Target, alpha-ribazole phosphatase: MTQNATPAGATTILLIRHGETAWNAERRLQGHLDIALNAEGERQAAALGAALAGERIDLVVSSDLARARQTAEAIVRARGPHGIDRPGPQRDPQLRERCYGGFEGLLYSEIAARFPLEFAAWQARNVDAVLPPGKNQGETFRSFYERATKAILGHAARHPGQTLALVAHGGVLECAYRAALGLPLETPRDFKVHNASINRFVVEQGCLTLVSWGEIGHLRQTALDDLP

Starting nanobody binder, numbered sequentially: EVQLVESGGGLVQPGRSLTLSCAASGFTISGNVMGWYRQAPGKQRELVAAIYEDSSQYADSVKGRFTISRDNAKNSIYLQMNSLRPEDTALYYCALFGVDDDDQDGEGALYWGQGTQVTVSS

Computed backbone of the complex, before any changes:
């Protein structure tokens, strides 16, 4: 599957959300807390690796948080004989999820109960809202957006003409989607960001362009009846 | 389908009081965060009060003067505004912030009312 040529100077990005964690399942906010994949997340990561095994990928980079690293390792492991003996994926802490400060480790209902004003600001998409203090220094959504997009574009700039798999987090995928489509940061999120989804972009001359969003066909499909 | 209808605004003199009401339909206020925002001319929208269950919080600019409360039976929230000042002049919005969300990204549903005008002037 090597007959497709990337235009000179263009970089293809496969931006991937890590597999499920126990805290995703119970809706506990993670941020910079280092939570590993649960059993379902491990199955998702394996399925993801199998789905990508035949695709050109020149480099795999992940956030340094365990959930992203484990997902990236499954991608590397699935790439046949060459994937088994390769070094693990590169790690980049600039691909981390938004740091949520004092919200980290709490259920959403606990956040609402303890910090209803800050919860409301967060849900209203006040992009400059300061999060309550916690173990880690929280990021405004704006500063997080700047960090995440700079990291993605930086990887593309260092690897022109290549195909990169970047394994990161739901917030990082949101930032990339907004950057590619020119969506203001304060507008509601009306697009889904599924665990272990594959999202494809091209970067040319520092410009991020969305190619496809939300690929989940490699995951177990659920039959849906959406008819009225 | 979700509707938030504010009422109770008007013109008042400094130092007086008003009570704003917000009636919700199509969604239950119990189990969710409710809040009051205001937007003065030329300024950004400001969250002034929020309530979840028995917990309420206020912006520093209104602490001690404003009280948010709720009535689950009427599916309504209220904002009691005492000791009103000219700087409280604004369009006041009721908002509902969903706490539970199935998309697993931490984003909840958000609904706004149309707003009710409060003008504090001598």
């Amino acid at each position: 599957m090597t007959q497709n040529a990337t235009p000179a100077g263009a970089t293809t990005i496969l931006l991937i959300r890590h597999g499920e964690t126990a805290w995703n399942a119970e809706r506990r906010l993670q941020g910079h807390l280092d939570i590993a994949l649960n059993a379902e997340g491990e199955r998702q990561a394996a399925a993801l690796g199998a789905a990508l095994a035949g695709e050109r990928i020149d480099l795999v980079v992940s956030s340094d948080l365990a959930r992203a690293r484990q997902t990236a390792e499954a991608i590397v492991r699935a790439r046949g004989p060459h994937g088994i003996d390769r070094p693990g994926p590169q790690r980049d802490p600039q691909l981390r999820e938004r740091c949520y400060g004092g919200f980290e480790g709490l259920l959403y209902s606990e956040i609402a109960a303890r910090f209803p004003l800050e919860f409301a600001a967060w849900q209203a998409r006040n992009v400059d809202a300061v999060l309550p203090p916690g173990k880690n220094q929280g990021e405004t959504f704006r500063s997080f957006y700047e960090r995440a997009t700079k990291a993605i574009l930086g990887h593309a700039a260092r690897h022109p003409g290549q195909t990169l798999a970047l394994v990161a987090h739901g917030g990082v995928l949101e930032c990339a989607y907004r950057a590619a489509l020119g969506l203001p940061l304060e507008t509601p999120r009306d697009f889904k960001v599924h665990n272990a989804s594959i999202n494809r972009f091209v970067v040319e001359q520092g410009c991020l362009t969305l190619v496809s969003w939300g690929e989940i066909g490699h995951l177990r499909q659920t039959a849906l009846d959406d008819l009225p | 389908e979700v509707q938030l209808v504010e009422s109770g605004g008007g013109l008042v003199q400094p130092g007086r009081s008003l009570t704003l009401s917000c009636a919700a339909s199509g969604f239950t206020i119990s189990g969710n965060v409710m809040g009051w925002y205001r937007q003065a001319p030329g300024k950004q929208r400001e969250l002034v009060a929020a309530i979840y269950e028995d917990s309420s919080q206020y912006a520093d600019s209104v602490k001690g003067r404003f009280t948010i409360s709720r009535d689950n039976a009427k599916n309504s929230i209220y904002l009691q505004m005492n000791s009103l000042r000219p700087e409280d002049t604004a369009l006041y919005y009721c908002a509902l912030f969903g706490v539970d969300d199935d998309d697993q990204d931490g984003e909840g549903a958000l609904y706004w009312g149309q707003g009710t005008q409060v003008t504090v002037s001598s």

Nothing was measured at the bench; all structures and effects on binding were computed predictions.

## Mutant 1: F97W

F97W enlarged the binder's Phe97, which rested against target Ala120 from CDR3. The predicted interface was far worse than that of the parent sequence. No reliable binding pose emerged, perhaps because the indole needed more room than the target helix allowed.

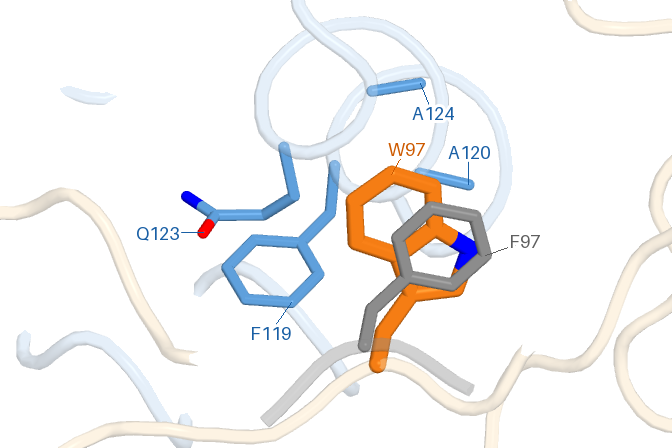
F97W near target Phe119, Ala120, Gln123 and Ala124, with the old side chain gray, the new one orange and target residues blue. In every panel, a dashed line is a polar contact in that particular model; the text counts only contacts that most of the models share.

## Mutant 2: Y52L

Y52L removed a CDR2 ring that lay against target Ala112 and Ala113. This form of the binder was predicted to grip the target far less tightly. It could not be placed with confidence; a branched leucine may have covered the two small alanines less well than a flat ring.

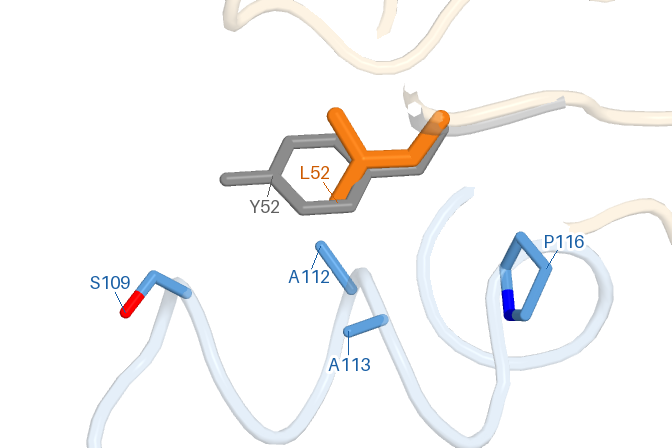
Y52L overlaid on the parent pose, near target Ser109, Ala112, Ala113 and Pro116.

## Mutant 3: I51H+Y52F

I51H+Y52F changed binder Ile51, which grazed target Pro116, and Tyr52, which covered target Ala112 and Ala113. Introducing the pair decreased predicted affinity. The pose was uncertain, and neither mutation could be blamed alone, though a polar histidine may have unsettled the base of CDR2.

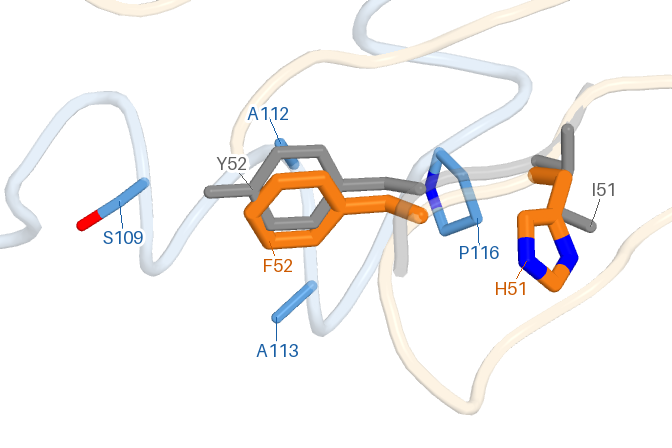
I51H+Y52F beside target Ser109, Ala112, Ala113 and Pro116.

## Mutant 4: D102W

D102W replaced a CDR3 aspartate that formed a salt bridge with target Arg27. For predicted binding, it was very harmful. No dependable pose was found, and either the lost charge pair or the added bulk could have been responsible.

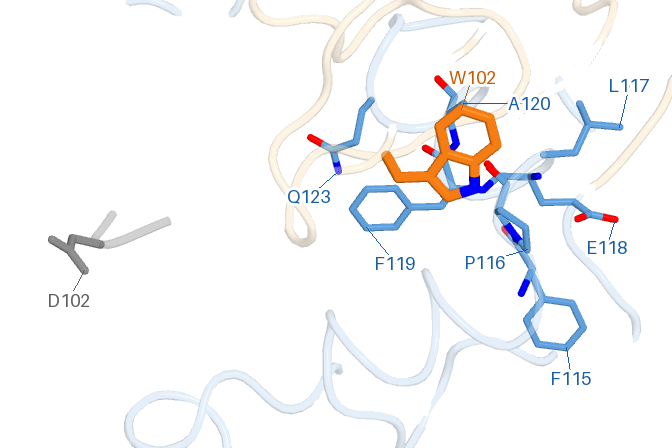
D102W overlaid on the parent pose, with target Phe115 through Ala120 and Gln123.

## Mutant 5: S55N+A109G

S55N+A109G altered CDR2 Ser55, hydrogen-bonded to the backbone of target Ala113, and CDR3 Ala109, which had no lasting target contact. The modelled effect was favorable, and this mutant became the parent sequence.

Asn55 kept the hydrogen bond and also reached target Pro116, while Gly109 still made no steady contact. Binder Val33 gained contact with target Pro116, and Val99 with target Ala112; binder Gln57 traded packing on target Phe115 for a bond to the Arg114 backbone. The longer amide plausibly helped, but the mutations were not tested separately.

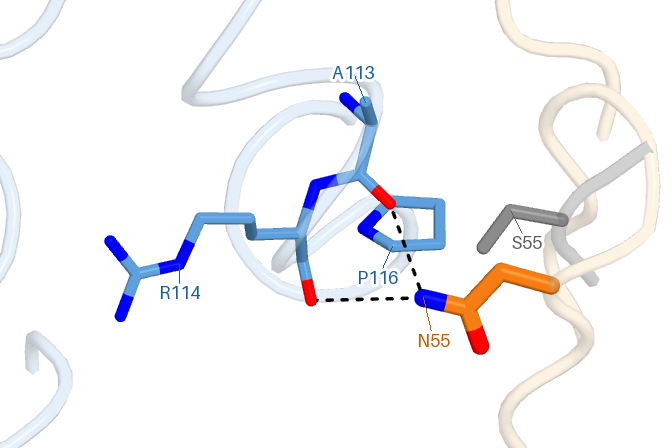
S55N next to target Ala113, Arg114 and Pro116.

## Mutant 6: L110V

L110V shortened a CDR3 side chain that touched target Ala124. The computed interface was better than that of the parent sequence, and the mutation was kept.

Val110 met both Gln123 and Ala124 of the target. Binder Tyr37 also reached Ala124, and binder Asp102 and Asp105 formed salt bridges with target Lys192 and Arg17, respectively. Binder Gln57 lost its bond to target Arg114, and Val99 left target Ser109 and Ala112. The smaller side chain may have let CDR3 settle differently.

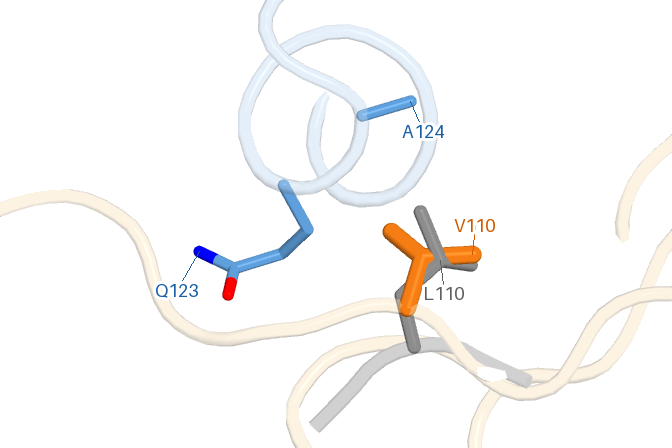
L110V beside target Gln123 and Ala124.

## Mutant 7: D100E

D100E lengthened an acidic CDR3 residue with no persistent target contact. This form was expected to hold the target about as tightly, and the parent sequence stayed. Glu100 found no steady partner either, which probably explained the indifference.

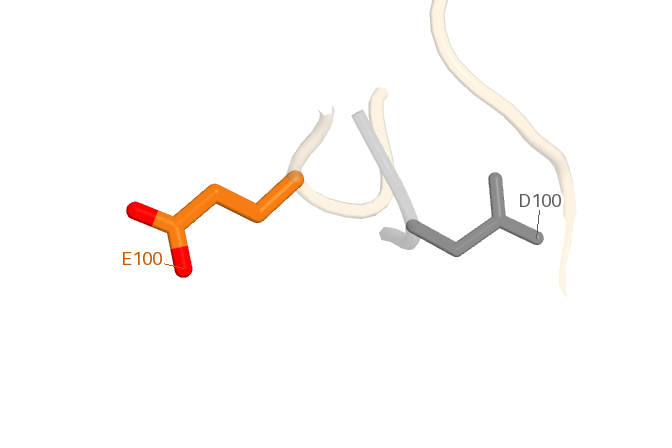
D100E, with no target residue near enough to draw.

## Mutant 8: F97L

F97L took the ring from binder Phe97, by then nestled against target Phe119, Ala120 and Gln123. Introducing it sharply decreased predicted affinity.

Leu97 touched target Gln123 and Ala124 instead, and the pose shifted: binder Val33 moved from target Ala112 and Pro116 to Gln123, and binder Leu47 replaced Tyr37 against target Ala124. Since tryptophan had also fared badly, this site seemed to need phenylalanine's particular size and shape.

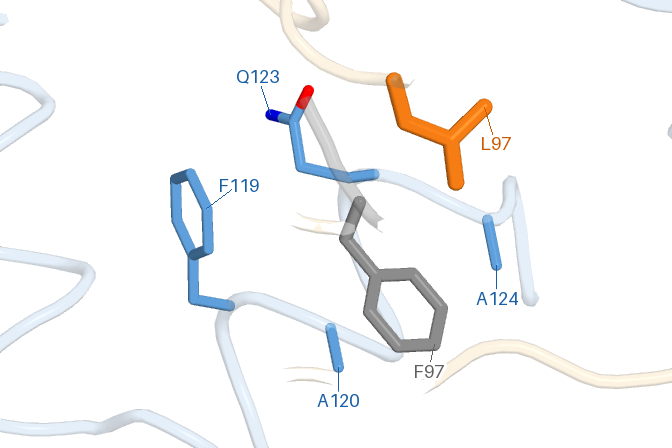
F97L among target Phe119, Ala120, Gln123 and Ala124.

## Mutant 9: Y52W+N55V

Y52W+N55V changed binder Tyr52, lying on target Ala112, Ala113 and Pro116, and binder Asn55, which bonded to the Ala113 backbone and touched Pro116. The pair was highly detrimental to modelled binding. No trustworthy pose remained. Valine's side chain cannot hydrogen-bond, and tryptophan may have crowded the helix, but their shares of the loss were unresolved.

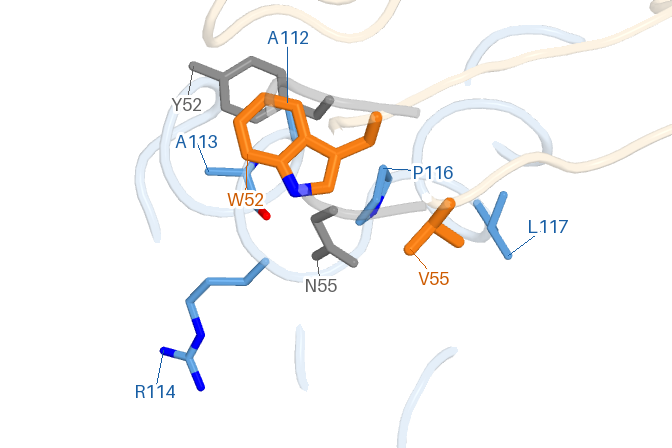
Y52W+N55V near target Ala112, Ala113, Arg114, Pro116 and Leu117.

## Mutant 10: G98P

G98P replaced a CDR3 glycine that only brushed target Phe119 and Gln123. The prediction was favorable, and the mutation joined the parent sequence.

Pro98 itself merely skimmed target Phe119. However, binder Phe97 gained contact with target Ala124, Val99 with target Tyr108, and Tyr37 hydrogen-bonded to the backbone of target Ala120. The salt bridges to target Lys192 and Arg17 disappeared, as did binder Val33's contact with target Pro116. Proline restricts the backbone and may have held its neighbors in better packing positions.

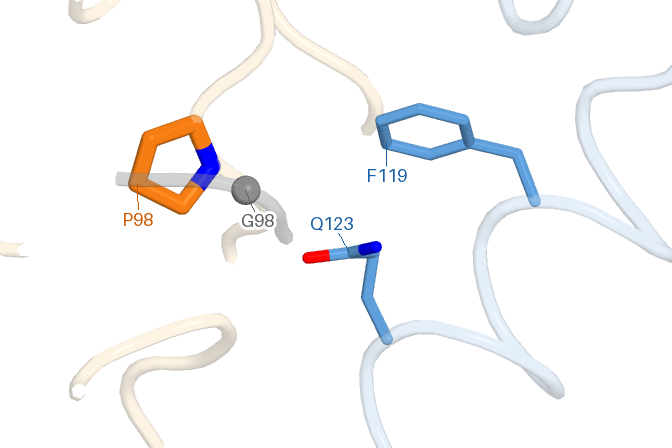
G98P beside target Phe119 and Gln123.

## Mutant 11: V33I+F97L

V33I+F97L altered CDR1 Val33, seated on target Ala112 and Phe119, and binder Phe97, which contacted target Phe119, Ala120, Gln123 and Ala124. The interface was predicted to be much poorer than that of the parent sequence. No pose was convincing. F97L had been damaging alone and could have explained this, leaving the effect of Ile33 unknown.

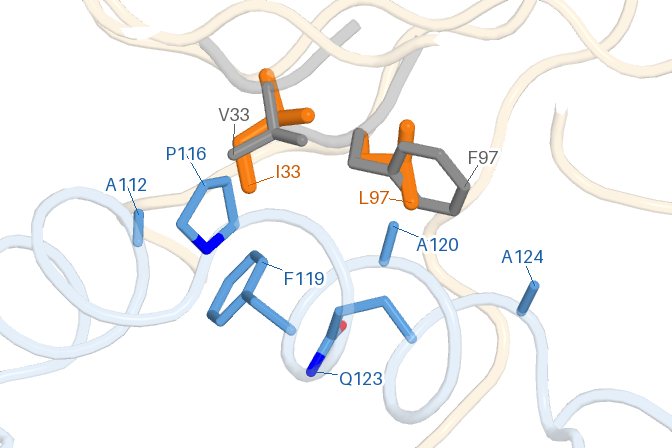
V33I+F97L with target Ala112, Pro116, Phe119, Ala120, Gln123 and Ala124.

## Mutant 12: Y52F+E107D

Y52F+E107D trimmed binder Tyr52, on target Ala112 and Ala113, and CDR3 Glu107, against target Arg189. The mutant's modelled grip was about as tight as before, and it was not carried forward.

Phe52 kept both alanine contacts, while Asp107 stayed on Arg189 and added a salt bridge to target Arg125. Unless the mutations offset each other, the hydroxyl at position 52 was dispensable, casting suspicion on I51H in mutant 3.

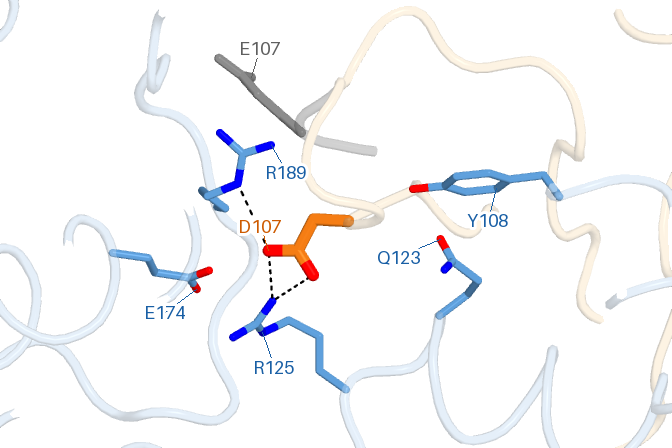
E107D with the parent binder overlaid on the new pose, near target Gln123, Arg125 and Arg189.

## Mutant 13: V33Y+I51V

V33Y+I51V changed binder Val33, in contact with target Ala112 and Phe119, and Ile51, at the edge of target Pro116. Together they greatly lowered predicted affinity. The binder had no clear placement. Tyrosine may have been too large for valine's space, although I51V could also have contributed.

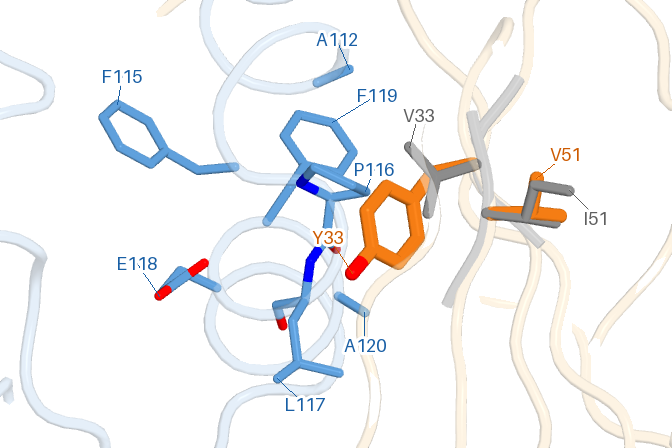
V33Y+I51V overlaid on the parent pose, near target Ala112 and Phe115 through Ala120.

## Mutant 14: Q57R

Q57R replaced a CDR2 glutamine that touched target Pro116 and hydrogen-bonded to the backbones of target Arg114 and Leu117. For predicted binding it was essentially inconsequential, so the parent sequence stood. Arg57 lay along target Pro116 and Leu117 and formed a salt bridge with Glu118, apparently balancing the lost hydrogen bonds.

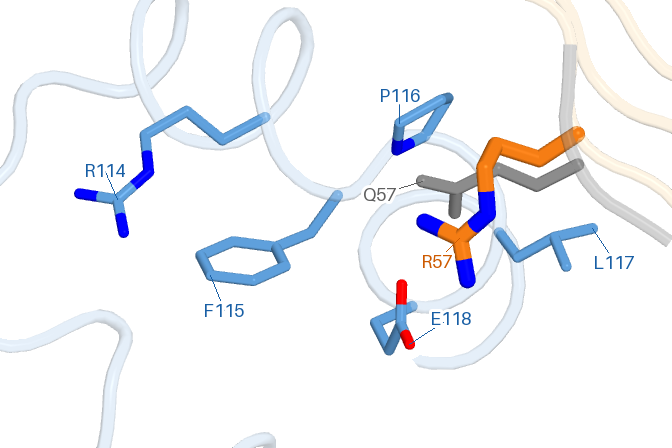
Q57R alongside target Arg114 through Glu118.

## What the predictions favored

The best design carried S55N+G98P+A109G+L110V and was predicted to bind far better than the start, with a confidently modelled interface: EVQLVESGGGLVQPGRSLTLSCAASGFTISGNVMGWYRQAPGKQRELVAAIYEDNSQYADSVKGRFTISRDNAKNSIYLQMNSLRPEDTALYYCALFPVDDDDQDGEGGVYWGQGTQVTVSS

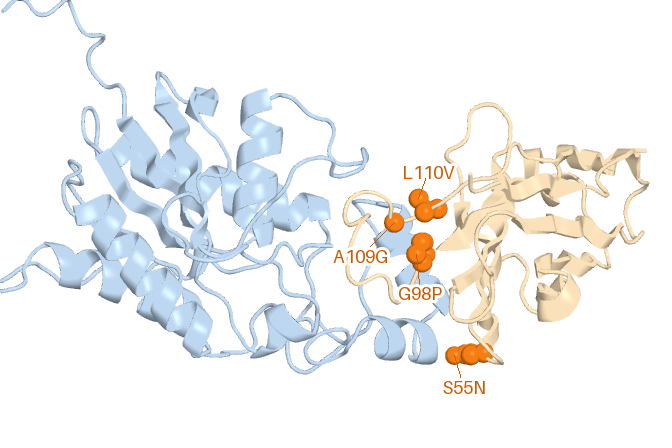
The final complex, with the target pale blue, the binder pale orange and side chains differing from the start as orange spheres.

The predictions favored close, largely nonpolar packing along the target's mostly helical stretch from Tyr108 to Ala124. On the binder, that meant phenylalanine at 97, a tyrosine or probably phenylalanine ring at 52, and compact valines at 33 and 99, with Leu47 and Ala50 around target Leu117 and framework Trp112 on target Ala124. Polar binder residues Tyr37, Asn55 and Gln57 supplied hydrogen bonds to the target backbone. Proline at 98 and valine at 110 were preferred, possibly for shaping CDR3.

The models disfavored leucine or tryptophan at binder position 97, leucine at 52 and tryptophan in place of Asp102. Bulkier residues at 33 and 52, histidine at 51 and valine at 55 were suspect, though only tested in pairs. Extra salt bridges did not reliably improve predicted binding.